The target is an SH3 domain-containing protein from Streptomyces.

Target sequence: MKIRRALATAAATAALAGGLTAAPATADTNAAAVTCNGWGTHTDVDDWDEVRWDIPRAYIRSGPYAECSSEYTLGSAALVDISCYVVNDYGRKWTYVVYHTQGYIFHGWVYDVNLTYGGSRRAC

Starting antibody Fv, numbered sequentially along each chain: VH: QVQLVQSGAEVKKPGASVKVSCKASGYLYGDVQFHWVRQAPGQGLEWMGRINFSRPITKYAPRLQDRVTMTRDTSTSTVYMELSSLRSEDTAVYYCARDENAIIAYWGQGTTVTVSS VL: DVVMTQSPLSLPVTLGQPASISCKSSQSLVDDEGDSYLNWFQQRPGQSPRRLIYEASKRASGVPDRFSGSGSGTDFTLKISRVEAEDVGVYYCMQDLYEPNTFGQGTRLEIK

Modelled complex:
Amino acid sequence: MKIRRALATAAATAALAGGLTAAPATADTNAAAVTCNGWGTHTDVDDWDEVRWDIPRAYIRSGPYAECSSEYTLGSAALVDISCYVVNDYGRKWTYVVYHTQGYIFHGWVYDVNLTYGGSRRAC
Amino acid sequence: QVQLVQSGAEVKKPGASVKVSCKASGYLYGDVQFHWVRQAPGQGLEWMGRINFSRPITKYAPRLQDRVTMTRDTSTSTVYMELSSLRSEDTAVYYCARDENAIIAYWGQGTTVTVSS
Amino acid sequence: DVVMTQSPLSLPVTLGQPASISCKSSQSLVDDEGDSYLNWFQQRPGQSPRRLIYEASKRASGVPDRFSGSGSGTDFTLKISRVEAEDVGVYYCMQDLYEPNTFGQGTRLEIK
Repeated sequence: MKIRRALATAAATAALAGGLTAAPATADTNAAAVTCNGWGTHTDVDDWDEVRWDIPRAYIRSGPYAECSSEYTLGSAALVDISCYVVNDYGRKWTYVVYHTQGYIFHGWVYDVNLTYGGSRRAC
Repeated sequence: QVQLVQSGAEVKKPGASVKVSCKASGYLYGDVQFHWVRQAPGQGLEWMGRINFSRPITKYAPRLQDRVTMTRDTSTSTVYMELSSLRSEDTAVYYCARDENAIIAYWGQGTTVTVSS
Repeated sequence: DVVMTQSPLSLPVTLGQPASISCKSSQSLVDDEGDSYLNWFQQRPGQSPRRLIYEASKRASGVPDRFSGSGSGTDFTLKISRVEAEDVGVYYCMQDLYEPNTFGQGTRLEIK
């Protein structure tokens, strides 16, 4: 749904990162307090996906919300192993991914809209 | 440090093609993306396109799509940009650039291409 | 294509004084996760571009803390708190949310 990217901009922003921010918290107008922990660690991967090649990057986050901190930045077309998905309190699907590079392992939540094949088909 | 070393200057006639190389020093790990950006004399910067190094997926600027080809050679850590049907307007310094965290970060020294009749 | 408009195009500055460069985009550079896609590069005379700022406000490694970036949406600013002689060059903003990626026209910073 092309509207979903526009909606996320309208729903998530209200000047969060920009010149409208009045507080050090960087202007979260739609940022309810979200829980970034407590969703579990799901490194039991059984499938794969990739970051869409028509977007510049996607983030592996500490929880299934855009407000959660980025643990790693994936480039366009990056291949990820996937485990399972959750639907967050905003009704958005996020997939737990595992990414291997240089002997390091990064894992966390990626917004399914940024994945070419829509992320995991298995509910956590 | 990441270093990108480009091939030397070229002088071409209109209608010819040019192929510029860009060799990365050091180890390339993870999914790495290269971009090509050109700068005509006294002008600003124009993005030409990008190529993923591991999987050679390309995206070209629409204005150049019919004339530009980007390729890579994993055994030599080298990317290439070829521009065909050269015109005098293609006279420029051609830069390769490599990403860091999926954002353009490191630039080669540039390759001057002169197209003159 | 996203049009990136810089002002001023020419910026003469006295050594030790602050400098400020504006960049405006024809479309919002914030994605659906709230991240900004605006970057700043410096090109010294005769040299390749060098990354200064990424994601609107993040300073690249090795860039002095006198450089700072701010802004969101369509309006962005690069500031130099105290201009030094080595800061002479052309400064470009670039957006990388949409393809083709596009640059501003450049702002030439000179010491008067």

All structures and binding effects here are computed rather than measured, and may be mistaken.

The first design changes heavy-chain arginine 55 to lysine, and light-chain aspartate 32 to glutamate, glycine 34 to leucine and aspartate 96 to phenylalanine. Arg55 and Asp96 form salt bridges with target Glu50 and Arg57, respectively. The set is predicted to be severely damaging. No reliable pose emerges, though disturbing two charge pairs is a plausible cause.

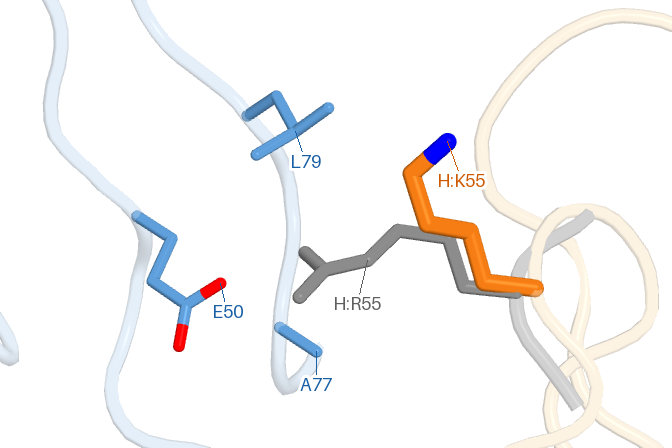
Heavy-chain arginine 55 (gray) to lysine (orange), with target Glu50, Ala77 and Leu79 (blue). Here and below, any dashes link polar atoms that lie close in one sampled model; a bond that most other predictions lack is treated as absent in the text.

The next design takes heavy-chain tyrosine 27 to isoleucine and tyrosine 29 to serine. Only Tyr29 has a steady partner, target Gln102. Both substitutions together are predicted to be tolerated, and the starting design remains the current lead. Ser29 hydrogen-bonds to Gln102, perhaps offsetting the lost packing.

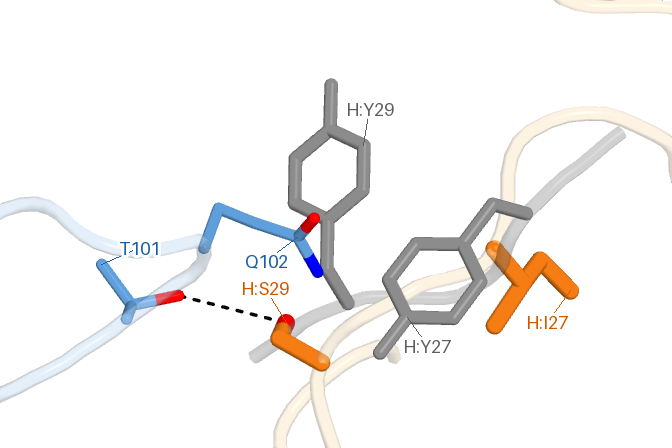
Heavy-chain tyrosine 27 to isoleucine and tyrosine 29 to serine, with target Thr101 and Gln102.

Heavy-chain lysine 59 to valine comes with light-chain aspartate 35 to arginine. Lys59 rests on target Trp53, and Asp35 contacts target Tyr59 and Arg61. The prediction is that this is damaging. Packing survives at both sites, but Arg35 replaces the Arg61 salt bridge with likely repulsion.

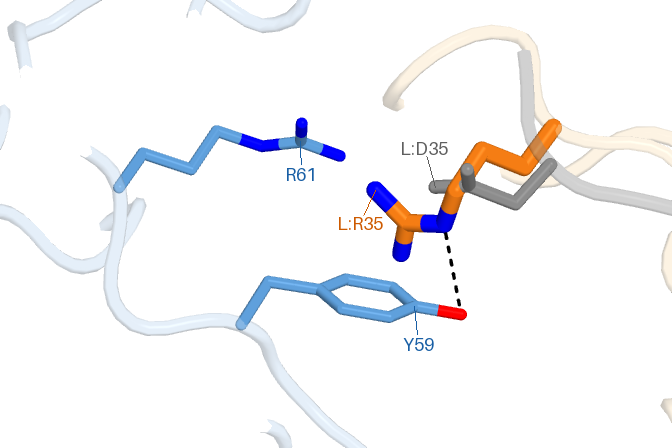
Light-chain aspartate 35 to arginine, with target Tyr59 and Arg61.

Another design combines heavy-chain arginine 55 to histidine and alanine 102 to tyrosine with light-chain glutamate 33 to lysine and serine 36 to isoleucine. Arg55 and Glu33 pair with target Glu50 and Arg61, while the others adjoin target Arg57. This is predicted to be very damaging. Without a dependable pose, charge reversal and crowding are only possible explanations.

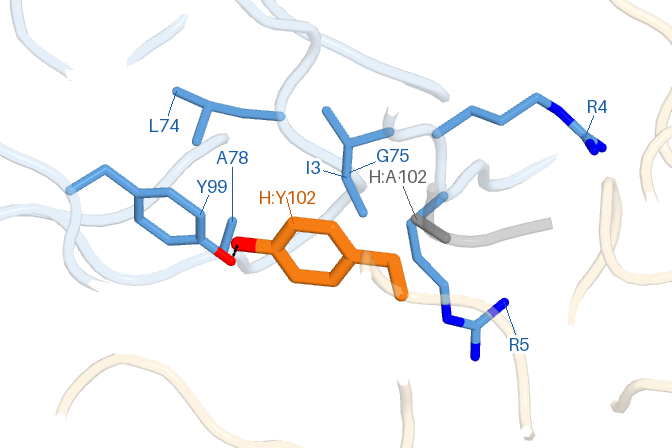
Heavy-chain alanine 102 to tyrosine, with target Leu74, Gly75, Ala78 and Tyr99.

Heavy-chain glycine 30 to aspartate accompanies light-chain tyrosine 37 to glutamine. Gly30 grazes target Tyr99 and Thr101, and Tyr37 lies against target Pro56 and Arg57. Predicted to be advantageous, the pair enters the current lead. The pose shifts, and Gln37 hydrogen-bonds to target Arg57 and Tyr59, which may suit this polar patch better than ring packing.

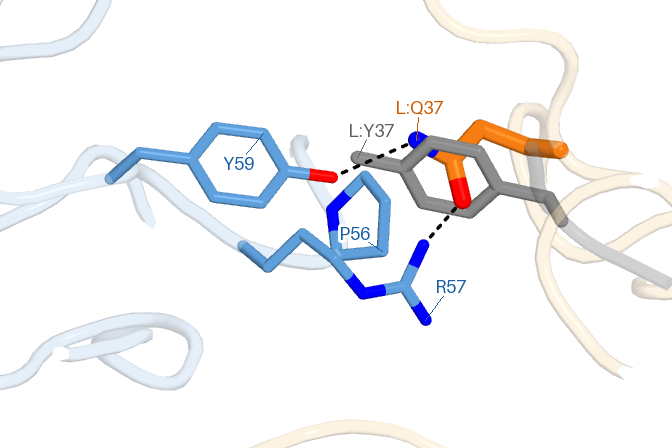
Light-chain tyrosine 37 to glutamine, with target Pro56, Arg57 and Tyr59.

Next come heavy-chain asparagine 52 to glutamine and light-chain aspartate 35 to glutamate. Asn52 bonds to the backbone of target Ser76, and Asp35 now engages only target Arg61. The design is predicted to be advantageous, and both substitutions carry forward. Gln52 loses its bond, but Glu35 keeps the salt bridge and also packs against target Tyr59, probably thanks to its extra methylene.

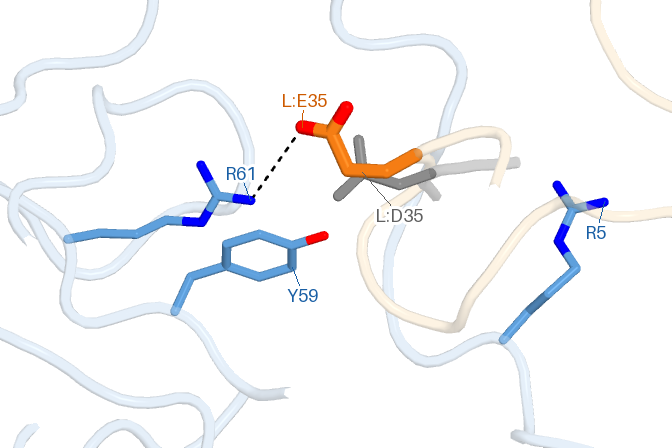
Light-chain aspartate 35 to glutamate, with target Tyr59 and Arg61.

Two reversions follow: heavy-chain aspartate 30 to glycine and light-chain glutamate 35 to aspartate. Asp30 bonds to target Thr101 and Gln102, while Glu35 spans target Tyr59 and Arg61. Reverting is predicted to be damaging. Of those contacts only the Arg61 bridge remains, suggesting that charge alone is not enough.

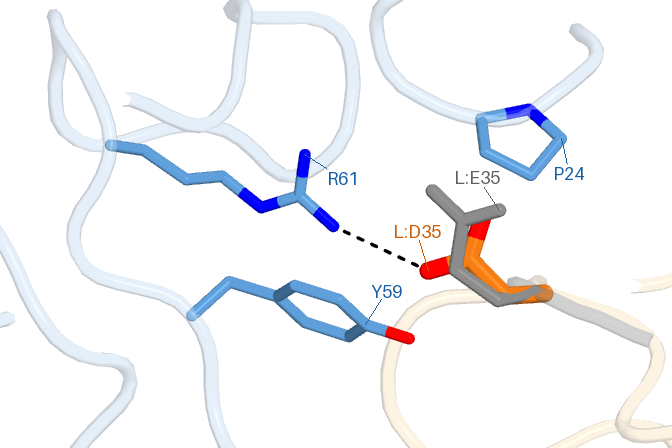
Light-chain glutamate 35 to aspartate, with target Tyr59 and Arg61.

Heavy-chain aspartate 31 to proline is paired with light-chain aspartate 96 to asparagine. Asp31 hydrogen-bonds to target Tyr72, Gly75 and Tyr99, and Asp96 pairs with target Arg57. The predicted effect is severely damaging, with no trustworthy pose. Proline presumably cannot sustain that network, and asparagine lacks the charge for a salt bridge.

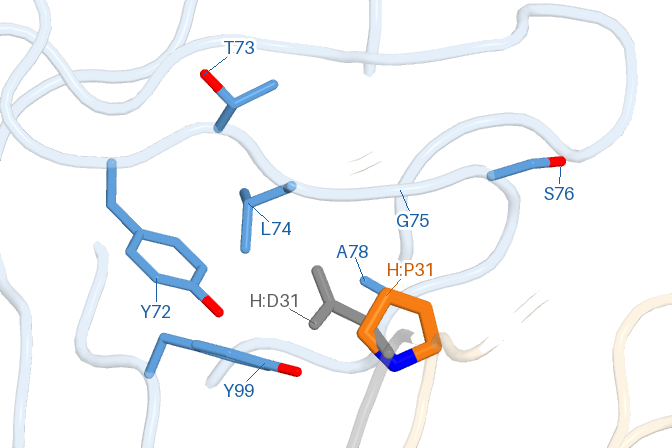
Heavy-chain aspartate 31 to proline, with target Tyr72, Gly75 and Tyr99.

The following design changes heavy-chain leucine 28 to valine and light-chain glutamate 33 to tyrosine. Leu28 brushes target Gln102, whereas Glu33 engages target Arg61, Ala66, Tyr111 and Asn114. It is predicted to be highly damaging. In a shifted pose Tyr33 meets target Tyr59, Trp94, Tyr111 and Asn114, apparently without making up for the Arg61 salt bridge.

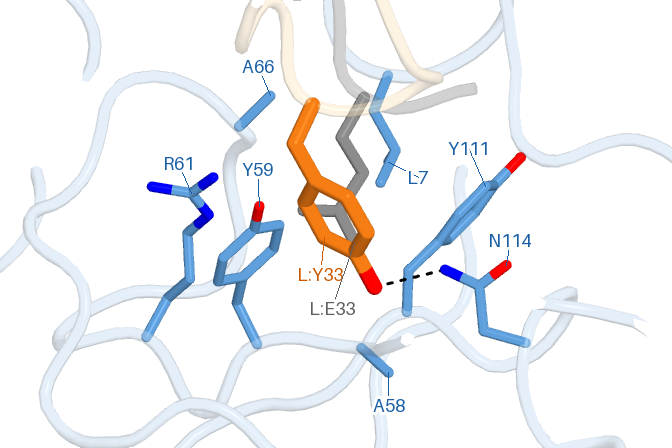
Light-chain glutamate 33 to tyrosine, with target Tyr59, Arg61, Tyr111 and Asn114.

Heavy-chain aspartate 31 to serine and light-chain glutamate 35 to phenylalanine alter partners of target Tyr99 and Arg61, respectively. Together they are predicted to be very damaging. The pose is uncertain, so blaming the loss of two well-connected carboxylates is an inference.

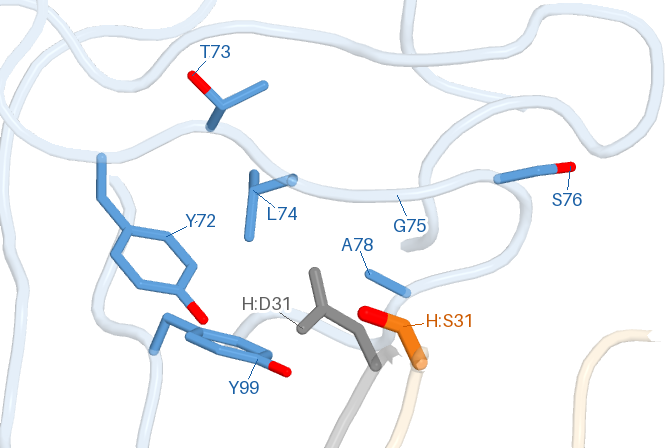
Heavy-chain aspartate 31 to serine, with target Tyr72, Gly75 and Tyr99.

A heavy-chain design takes leucine 28 to tyrosine and arginine 55 to tryptophan. Leu28 skims target Gln102, and Arg55 contacts target Glu50, Trp53, Ala77 and Leu79. This is predicted to be damaging. Tyr28 stays peripheral and Trp55 finds no steady partner, making the missing arginine contacts the likelier cause.

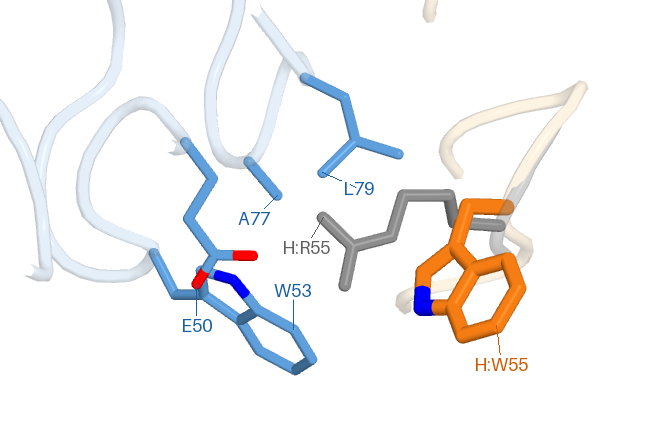
Heavy-chain arginine 55 to tryptophan, with target Glu50, Trp53, Ala77 and Leu79.

A light-chain design takes aspartate 31 to isoleucine and glutamate 33 to leucine. Asp31 lightly touches target Tyr59, and Glu33 bonds to target Arg61 and Asn114. The exchange is predicted to be severely damaging. The pose moves and both replacements make only glancing contact, probably because hydrocarbon side chains cannot satisfy these polar partners.

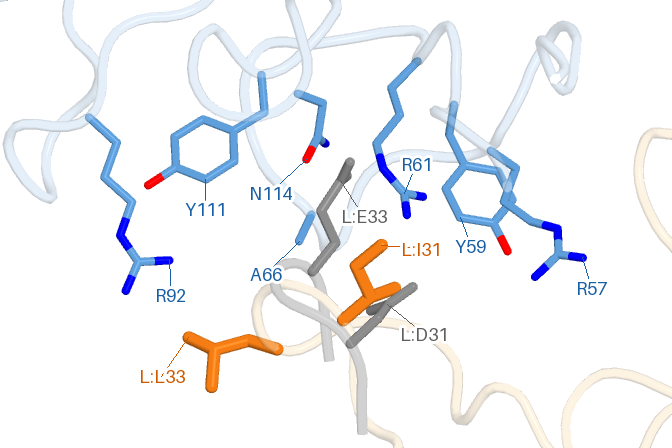
Light-chain aspartate 31 to isoleucine and glutamate 33 to leucine, with target Tyr59, Arg61 and Asn114.

Heavy-chain arginine 55 to histidine now joins light-chain glutamate 35 to leucine, at the salt bridges to target Glu50 and Arg61. The combination is predicted to be damaging. His55 still touches target Leu79, and Leu35 target Tyr59, so the two lost bridges likely explain the cost.

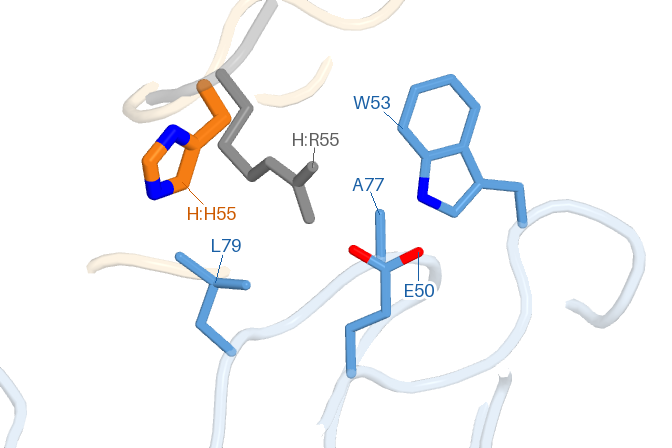
Heavy-chain arginine 55 to histidine, with target Glu50 and Leu79.

Heavy-chain asparagine 101 to methionine comes with light-chain aspartate 32 to threonine, glutamate 33 to tyrosine and glutamine 37 to arginine. Asn101 makes little contact, both acids bond to target Asn114, and Gln37 bonds to target Arg57 and Tyr59. The set is predicted to be highly damaging and yields no credible pose. A more positive loop plausibly suits target Arg57 and Arg61 poorly.

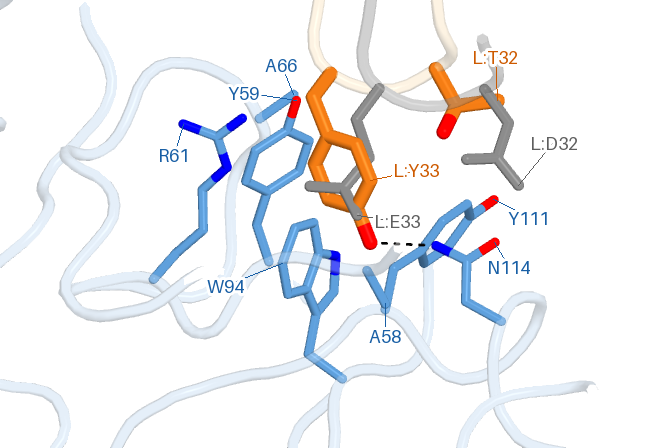
Light-chain aspartate 32 to threonine and glutamate 33 to tyrosine, with target Arg61, Tyr111 and Asn114.

Heavy-chain aspartate 30 to glycine is then tried with heavy-chain isoleucine 103 to valine. Asp30 contacts target Thr101 and Gln102, and Ile103 leans on target Arg57. The design is predicted to be tolerated, leaving the current lead unchanged. Gly30 loses its contacts and Val103 scarcely reaches Arg57. Asp30 thus seems dispensable, which implicates light-chain position 35 in the earlier double reversion.

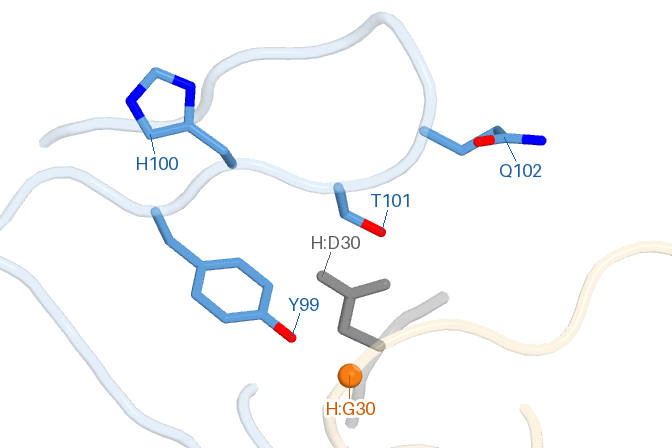
Heavy-chain aspartate 30 to glycine, with target Thr101 and Gln102.

Four heavy-chain substitutions share one loop: phenylalanine 53 to tyrosine, serine 54 to tyrosine, proline 56 to glycine and isoleucine 57 to leucine. Only Ile57 steadily touches the target, at Trp53. The group is predicted to be advantageous and joins the current lead. Leu57 keeps that contact, while heavy-chain Arg50 and Gln52 gain packing against target Trp53. The loop may settle more snugly, but no single substitution can be credited.

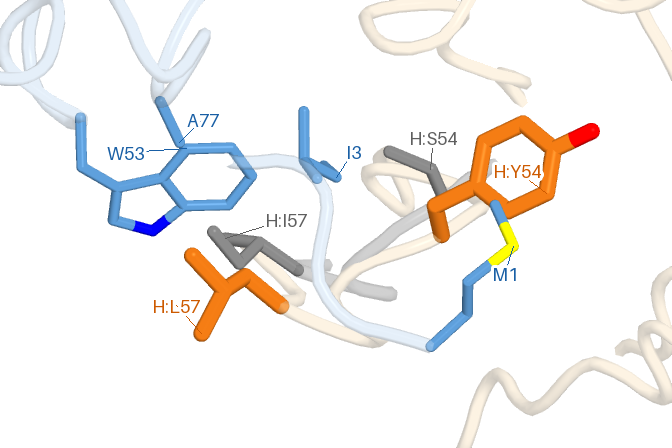
Heavy-chain serine 54 to tyrosine and isoleucine 57 to leucine, with target Trp53 and Ala77.

Heavy-chain tyrosine 54 to phenylalanine, leucine 57 to tryptophan and alanine 102 to valine accompany light-chain glutamate 55 to aspartate. Tyr54 has no steady partner, and the others touch target Trp53, Arg57 and Tyr59, respectively. The result is predicted to be very damaging. Trp57 moves to target Ala77, and Val102 loses a backbone bond to target Arg57, although Asp55 pairs with that arginine. Added bulk may drive the accompanying shift in pose.

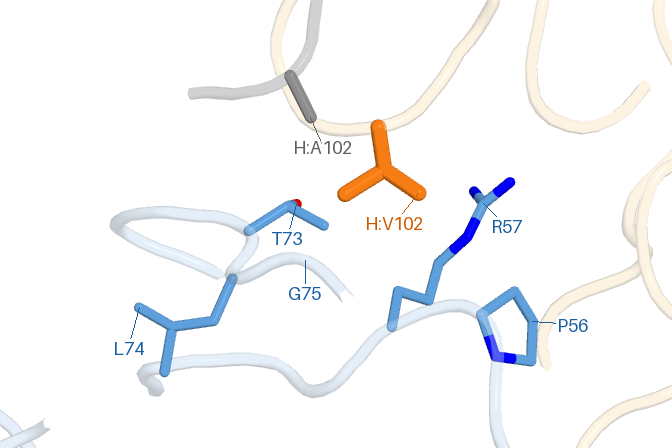
Heavy-chain alanine 102 to valine, with target Arg57 and Thr73.

The best design, predicted to bind far better than the start, carries heavy-chain Asp30, Gln52, Tyr53, Tyr54, Gly56 and Leu57 with light-chain Glu35 and Gln37.

Final sequence: VH: QVQLVQSGAEVKKPGASVKVSCKASGYLYDDVQFHWVRQAPGQGLEWMGRIQYYRGLTKYAPRLQDRVTMTRDTSTSTVYMELSSLRSEDTAVYYCARDENAIIAYWGQGTTVTVSS VL: DVVMTQSPLSLPVTLGQPASISCKSSQSLVDDEGESQLNWFQQRPGQSPRRLIYEASKRASGVPDRFSGSGSGTDFTLKISRVEAEDVGVYYCMQDLYEPNTFGQGTRLEIK

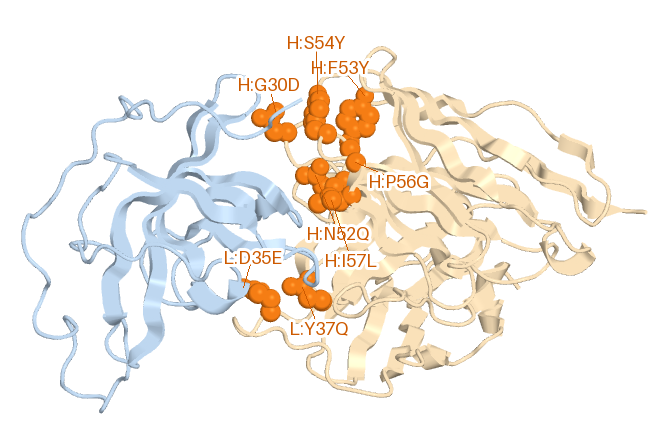
The final complex, with the target pale blue, the binder pale orange and substituted side chains as orange spheres.

The predictions favor an acidic, polar light-chain surface: Glu33 and Glu35 facing target Arg61, Asp96 facing target Arg57, and Gln37 bonding to target Arg57 and Tyr59. Favored heavy-chain residues are Arg55 opposite target Glu50, Asp31 bonding near target Tyr99, a small Ala102 beside target Arg57, and Arg50, Gln52 and Leu57 around target Trp53. Heavy-chain positions 27, 29, 30 and 103 appear more forgiving. The predictions argue against replacing the light-chain acids with basic or hydrophobic residues, or giving up heavy-chain Arg55 or Asp31. Because every design changes several residues, each single-position preference remains an inference.